The target was a bacterial metalloregulator of the ArsR/SmtB transcription factor family.

Target sequence: MSDFTWITSLDDLTEAAECFRTLAHPVRLRMIEVLLDHRLTVGEIAELCEIQPHAASEHLGMMRDRGLLDAEREGRKMFYTIAEPGLRSIMDCVHRRYRGEPSCDRPPVNQKENAR

Starting minibinder sequence: GPTLAEIIIAAIRNAKSLEELLANAAKGWLLFRKAVREGDPEVTRALLKALLEAMIAMAKSNAEESNRRLREKYGDDDIPVDLDDYEQDLQ

Folding the sequences together gives this model.
Amino acid sequence: MSDFTWITSLDDLTEAAECFRTLAHPVRLRMIEVLLDHRLTVGEIAELCEIQPHAASEHLGMMRDRGLLDAEREGRKMFYTIAEPGLRSIMDCVHRRYRGEPSCDRPPVNQKENAR
Amino acid sequence: GPTLAEIIIAAIRNAKSLEELLANAAKGWLLFRKAVREGDPEVTRALLKALLEAMIAMAKSNAEESNRRLREKYGDDDIPVDLDDYEQDLQ
Repeated sequence: MSDFTWITSLDDLTEAAECFRTLAHPVRLRMIEVLLDHRLTVGEIAELCEIQPHAASEHLGMMRDRGLLDAEREGRKMFYTIAEPGLRSIMDCVHRRYRGEPSCDRPPVNQKENAR
Repeated sequence: GPTLAEIIIAAIRNAKSLEELLANAAKGWLLFRKAVREGDPEVTRALLKALLEAMIAMAKSNAEESNRRLREKYGDDDIPVDLDDYEQDLQ
């Protein structure tokens, strides 16, 4: 029975396609890169990515709507962090491919797979 | 016979349109997330390469559409997004 639970409904495939389409954008990939090691506000992300704050806010919202990022308010600031566990693996591969290194197989460190 | 990952990877690479590429990449994304969760490094690595190839192809299309819309609104002098700039910035 469980053999077919991951071969999924059209609704699940539609959601996956929208998620993948959101990831497949160079500005959004750069944003994910800066967020790998940092928890950042919209303004900080815009500065690091060298884009306008309104553009950064729009891209970040798209990724949040797809569950790729989380946003948390602390005081008057909104902070973004990575929510999707596989994004670290993808970004390691992106870094290595564009830097000419062949290894793209390292899983993210400190995945909650060390569950208690 | 071929594994499910091998079938999906071939489908991604043989896609004849962006619509077909996206549909196949969506299947690959779901299997990739499952492989990451289950700690299957061989499947994870194989899908990641194909998904990255698909991401690059679609990212170029997305950037080209954005540039076309901006060019229509503002002209060439005000285009803030350039495909070449984004590819360089990813390095």

All structures and binding effects described here were computed, and none were measured.

## Round 1: Positions 27 and 33

K27->N/R33->K, both in binder helix 2, ranked worse than the starting sequence and was dropped. Position 27 only grazed target L13 with either side chain. K33 still lay against target E84 but lacked the salt bridge that R33 had made, despite its positive charge. That loss was the likelier cause, although the changes were not tested separately.

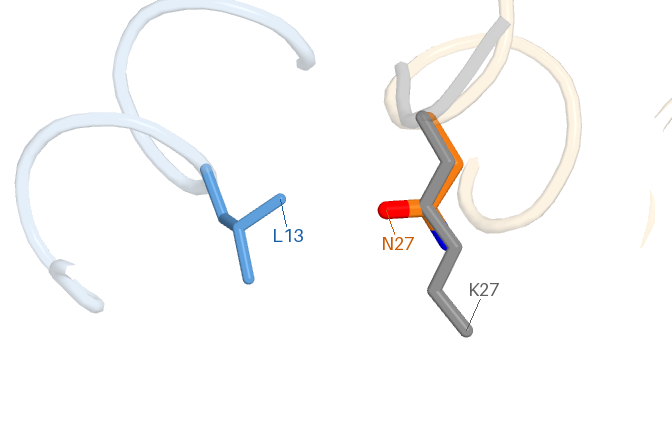
K27->N beside target L13, with the old side chain in gray, the new one in orange and the target in blue. Dashes in these pictures mark polar contacts in a single prediction; the text follows the consensus of the predictions, so the two can differ.

## Round 2: Position 33

R33->Y was predicted to diminish binding sharply, so the starting design remained the parent sequence. The variant could not be placed reliably on the target. Tyrosine carries no positive charge, and losing the pairing with target E84 probably contributed.

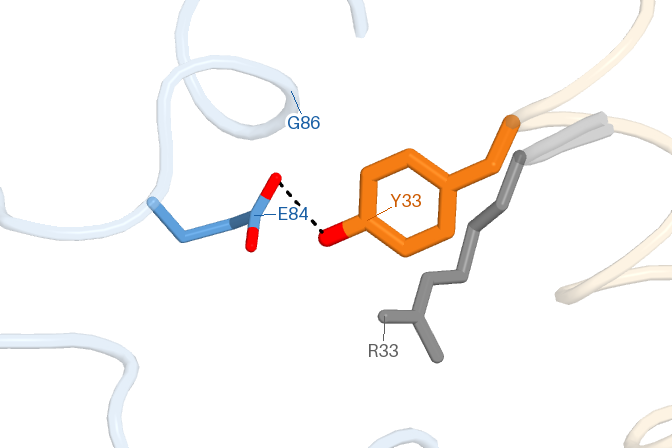
R33->Y with target E84 and G86.

## Round 3: Position 29

With W29->I, the modelled interaction became much weaker, and the change was discarded. From helix 2, the tryptophan had reached target A16, L23, E84 and I90, whereas the variant had no dependable binding position. Isoleucine was presumably too small to cover this broad, mostly nonpolar patch.

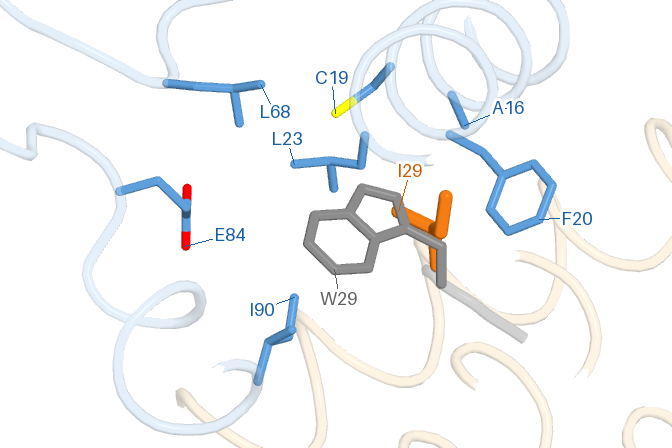
W29->I among target residues including A16, L23, E84 and I90.

## Round 4: Positions 34 and 91

K34->I/Q91->E ranked about level with the parent sequence, which was retained. In helix 2, K34 had rested on target W6, but I34 made no lasting contact. Neither residue at the binder's C-terminal position 91 engaged the target steadily. The binder shifted, so that its L4 left target W6 and its L4 and L31 met target F4, possibly offsetting the losses.

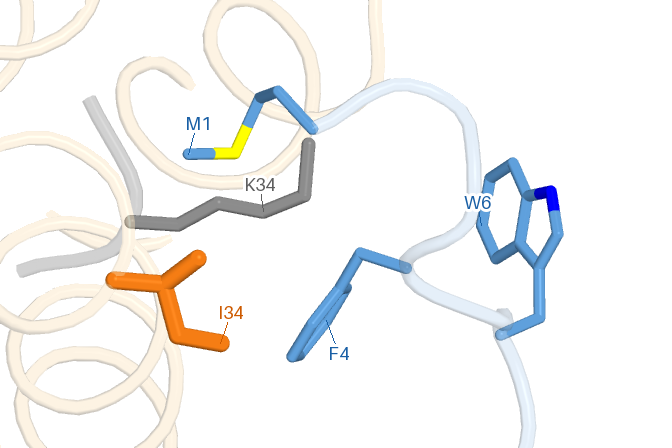
K34->I with target M1, F4 and W6.

## Round 5: Positions 26 and 52

A26->L/L52->E ranked far worse and was set aside. In the parent sequence, A26 in helix 2 sat against target A16 and A17, and L52 in helix 3 against target V94. The variant's placement was uncertain. Leucine may have crowded a tight helix contact, or glutamate may have brought charge to a nonpolar surface, but the two effects could not be separated.

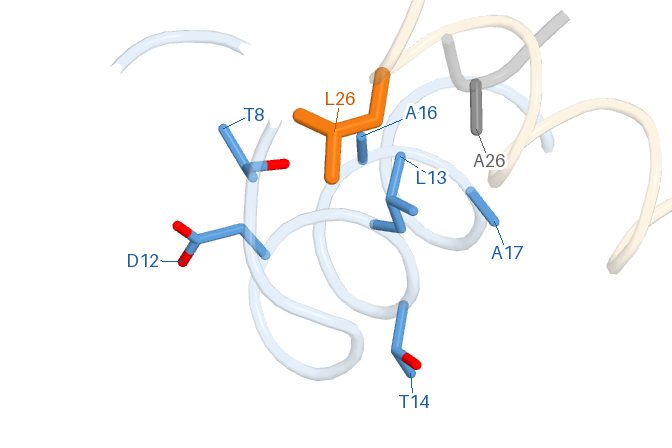
A26->L near target L13, A16 and A17, with the variant laid onto the parent sequence's pose.

## Round 6: Position 63

A63->V was predicted to boost binding greatly, and the variant became the parent sequence. In helix 3, alanine had contacted target P26 alone, while valine reached both H25 and P26. Its additional methyl groups appeared to fill space beside the target backbone. Elsewhere, binder L4, F32 and L70 gained contacts with target F4, S89 and A55, respectively, while binder A59 lost target H25.

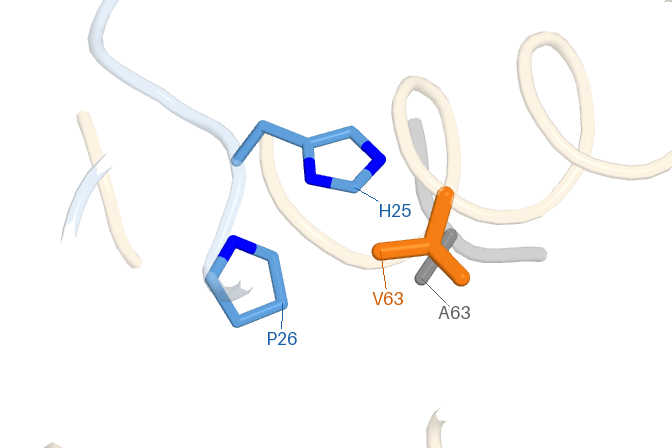
A63->V with target H25 and P26.

## Round 7: Positions 33 and 70

R33->Q/L70->E weakened the modelled interaction and was not kept. Q33 formed a hydrogen bond to target E84 in place of the salt bridge. In helix 3, L70 had leaned on target A55 and E58, but E70 held no steady contact, perhaps because E58 repelled it. The salt bridge from binder K73 to target E58 also disappeared, as did the contact between binder F32 and target S89. Either change could have been responsible.

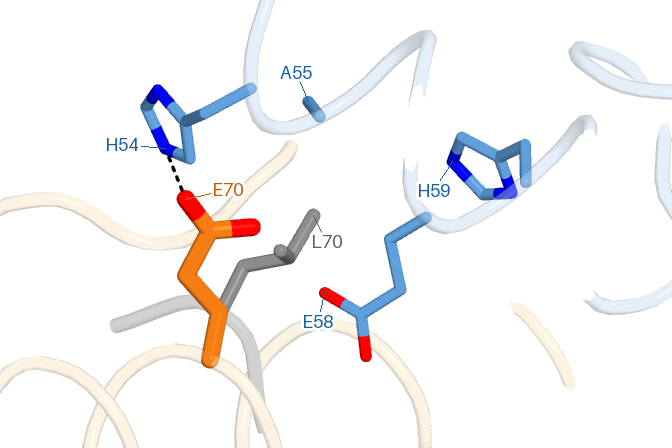
L70->E with target H54, A55, E58 and H59.

## Round 8: Position 33

R33->H ranked far worse, leaving the parent sequence in place. Histidine merely brushed target E84, where arginine had formed a salt bridge. Binder W29 also lost target C19 and E84, and binder L22 lost target F20. The shorter, largely neutral side chain seemed unable to hold helix 2 as closely against the target.

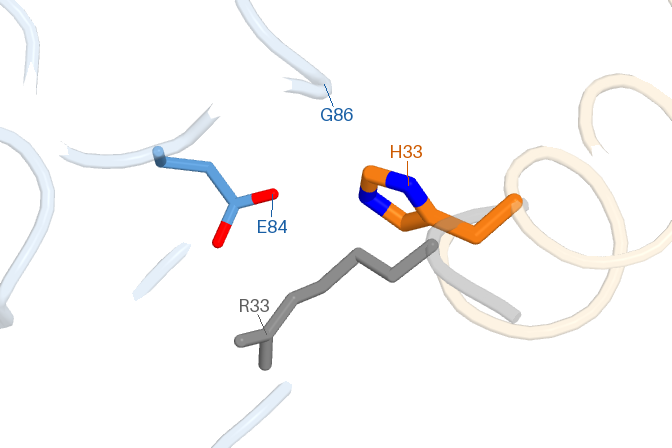
R33->H with target E84 and G86.

## Round 9: Position 48

L48->I left predicted binding essentially unchanged and was not adopted. From helix 3, both side chains contacted target S89, I90 and C93, suggesting that this site tolerated a different branching pattern.

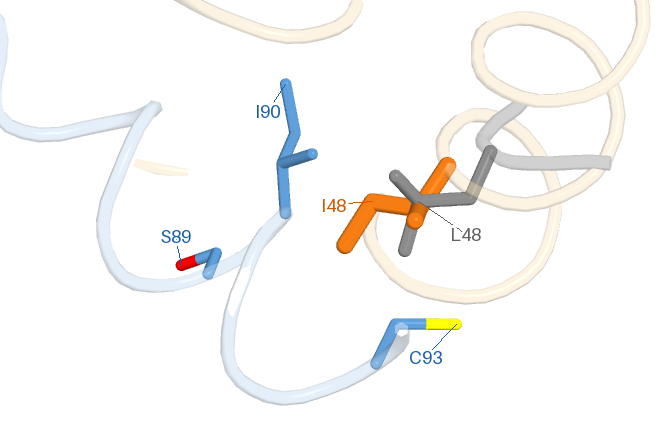
L48->I with target S89, I90 and C93.

## Round 10: Position 29

W29->I, now on the parent sequence carrying V63, was again predicted to diminish binding severely and was rejected. W29 had spanned target A16, C19, F20, L23, E84 and I90, and no reliable arrangement emerged with isoleucine. The gain in helix 3 evidently could not compensate for removing the large ring.

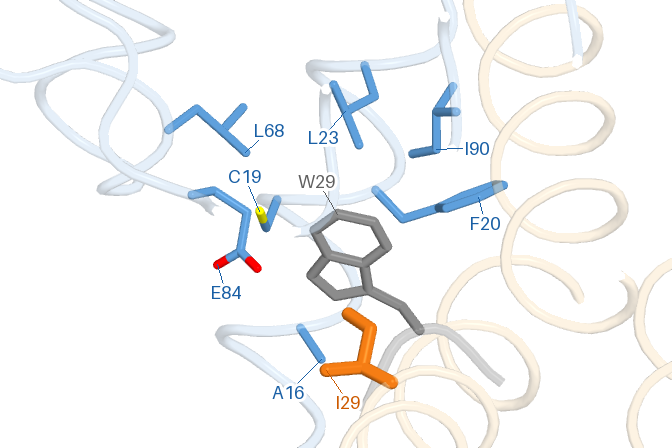
W29->I near target A16, C19, F20, L23, E84 and I90, with the variant laid onto the parent sequence's pose.

## Round 11: Position 78

The modelled interaction grew stronger with D78->Y, which was carried forward. In the loop after binder helix 3, aspartate had made no persistent contact, and tyrosine only skimmed target Q52 and A55. However, binder D77 and I79 gained backbone hydrogen bonds to target Q52, and binder S66 gained a hydrogen bond to target H25, although binder L70 lost target A55. The benefit may therefore have come mainly from how the loop settled.

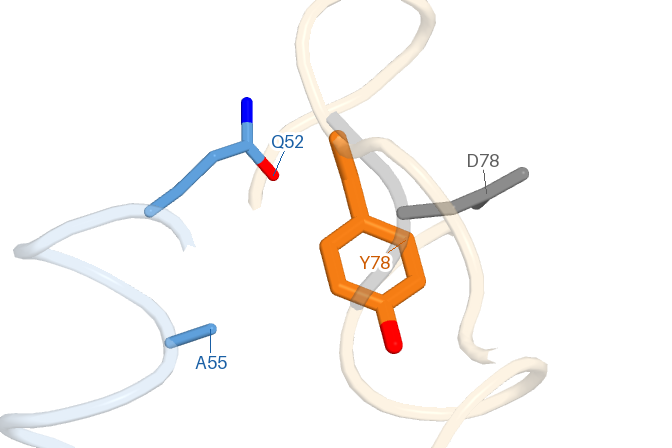
D78->Y with target Q52 and A55, with the old binder laid onto the new pose.

## Round 12: Positions 25 and 33

A25->W/R33->N ranked far worse than the parent sequence and was abandoned. Binder A25 had sat against target F20 and binder R33 had paired with target E84, but the variant's contacts could not be assigned with confidence. Tryptophan may have been too bulky beside F20. Since replacing R33 alone had already been costly, the effect of position 25 remained unclear.

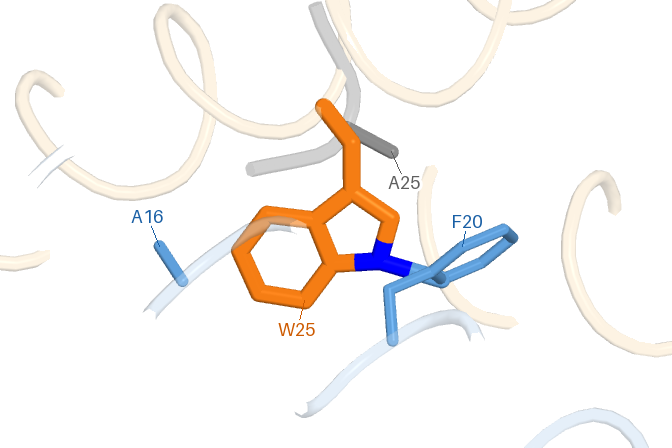
A25->W with target A16 and F20.

## Round 13: Position 74

Y74->E made the modelled interaction far weaker and was not retained. The helix 3 tyrosine had lain against target H54 and E58 and hydrogen-bonded to E58, whereas glutamate made only glancing contact with H54. Binder L70 lost target E58, and the backbone hydrogen bonds from binder D77 and I79 to target Q52 vanished. Removing the ring and placing an acid near E58 probably unsettled both the helix and the adjoining loop.

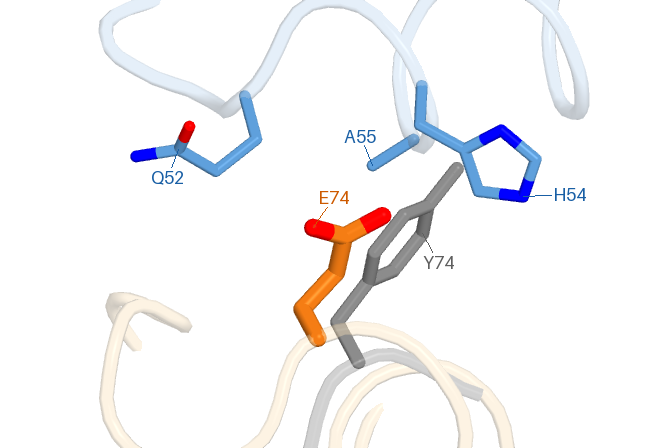
Y74->E with target Q52, H54 and A55, with the old binder laid onto the new pose.

## Round 14: Positions 48 and 89

L48->A/D89->F was predicted to boost binding, and both changes entered the parent sequence. A48 kept only marginal contact with target S89, I90 and C93, which leucine had covered. In helix 4, binder F89 preserved aspartate's contact and backbone hydrogen bond with target Y98 and also reached target P26 and L29. Elsewhere, binder L30 and I56 gained target D12 and R97, while binder W29 and Y86 lost target I90 and R30, respectively. The ring's new nonpolar contacts were a plausible source of the gain, but neither change was tested alone.

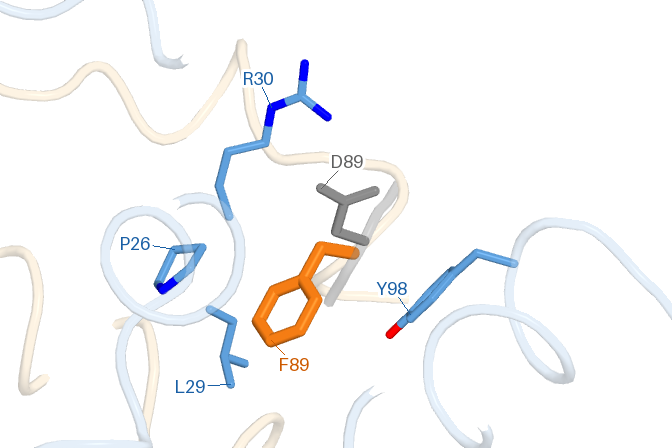
D89->F with target P26, L29, R30 and Y98.

## Round 15: Position 22

L22->V made no appreciable difference to the ranking, and the parent sequence stood. In helix 2, valine kept leucine's contacts with target A17 and R21 and added target F20, which binder L51 lost. Binder M58 and N62 also came against target A24. The added contacts brought no predicted advantage.

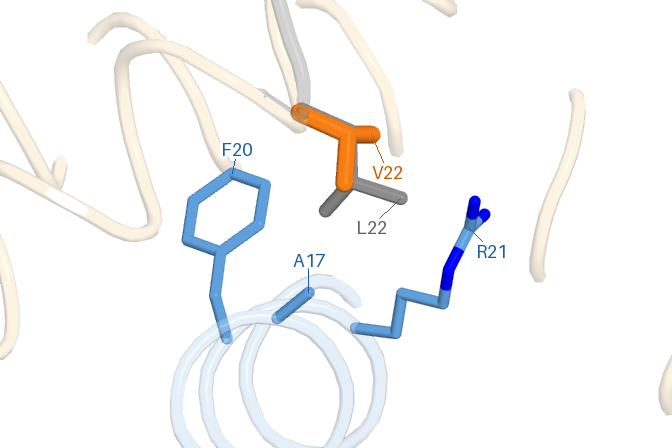
L22->V with target A17, F20 and R21.

## Round 16: Position 79

After I79->D, the modelled interaction was about as strong as before, and the change was not taken up. Both residues rested against target Q52 and made a backbone hydrogen bond to it, which may explain why side-chain identity mattered little in this loop position. Binder N62 gained contact with target A24, and binder D77 gained a backbone hydrogen bond to target H54, without evident benefit.

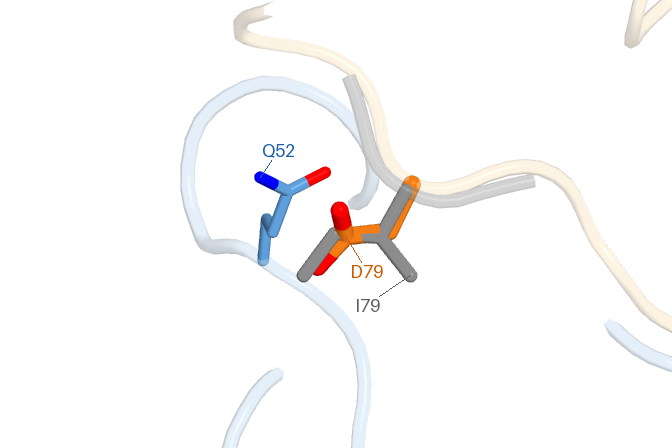
I79->D with target Q52.

## Final design

The best design carried L48->A/A63->V/D78->Y/D89->F and ranked far better than the start, with a confidently predicted interface.

Final sequence: GPTLAEIIIAAIRNAKSLEELLANAAKGWLLFRKAVREGDPEVTRALAKALLEAMIAMAKSNVEESNRRLREKYGDDYIPVDLDDYEQFLQ

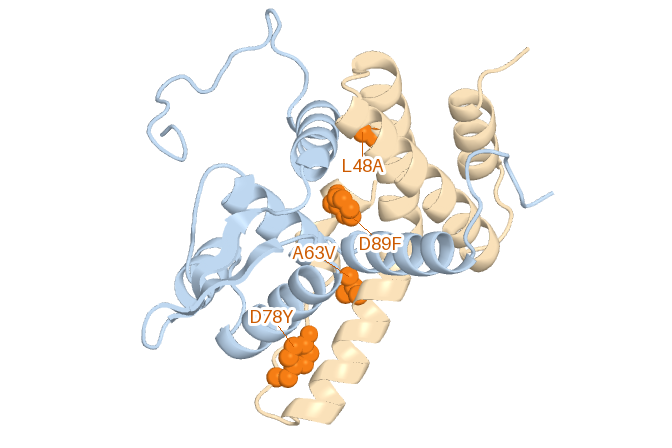
The whole final complex, with the target in pale blue, the binder in pale orange and the side chains that differ from the start as orange spheres.

## What the predictions favored

On binder helix 2, the predictions favored a large aromatic residue, W29, over the patch around target A16, C19 and L23, and an arginine, R33, paired with target E84. Every variant that replaced either ranked worse. Small residues at binder positions 25 and 26 appeared to suit the close approach to target A16, A17 and F20, though larger ones were tried only alongside other changes.

On helix 3, valine was strongly preferred to alanine at position 63, against target H25 and P26, and tyrosine to glutamate at position 74, against target H54 and E58. Tyrosine outranked aspartate at loop position 78. Paired changes pointed less firmly to leucine at binder positions 52 and 70 and to phenylalanine at 89, beside target P26, L29 and Y98. Binder positions 22, 34, 48, 79 and 91 tolerated the replacements tried.

The predictions thus argued against shrinking binder W29, replacing R33 or putting an acid at position 74, and more tentatively against bulk at positions 25 and 26 or acids at 52, 70 and 89.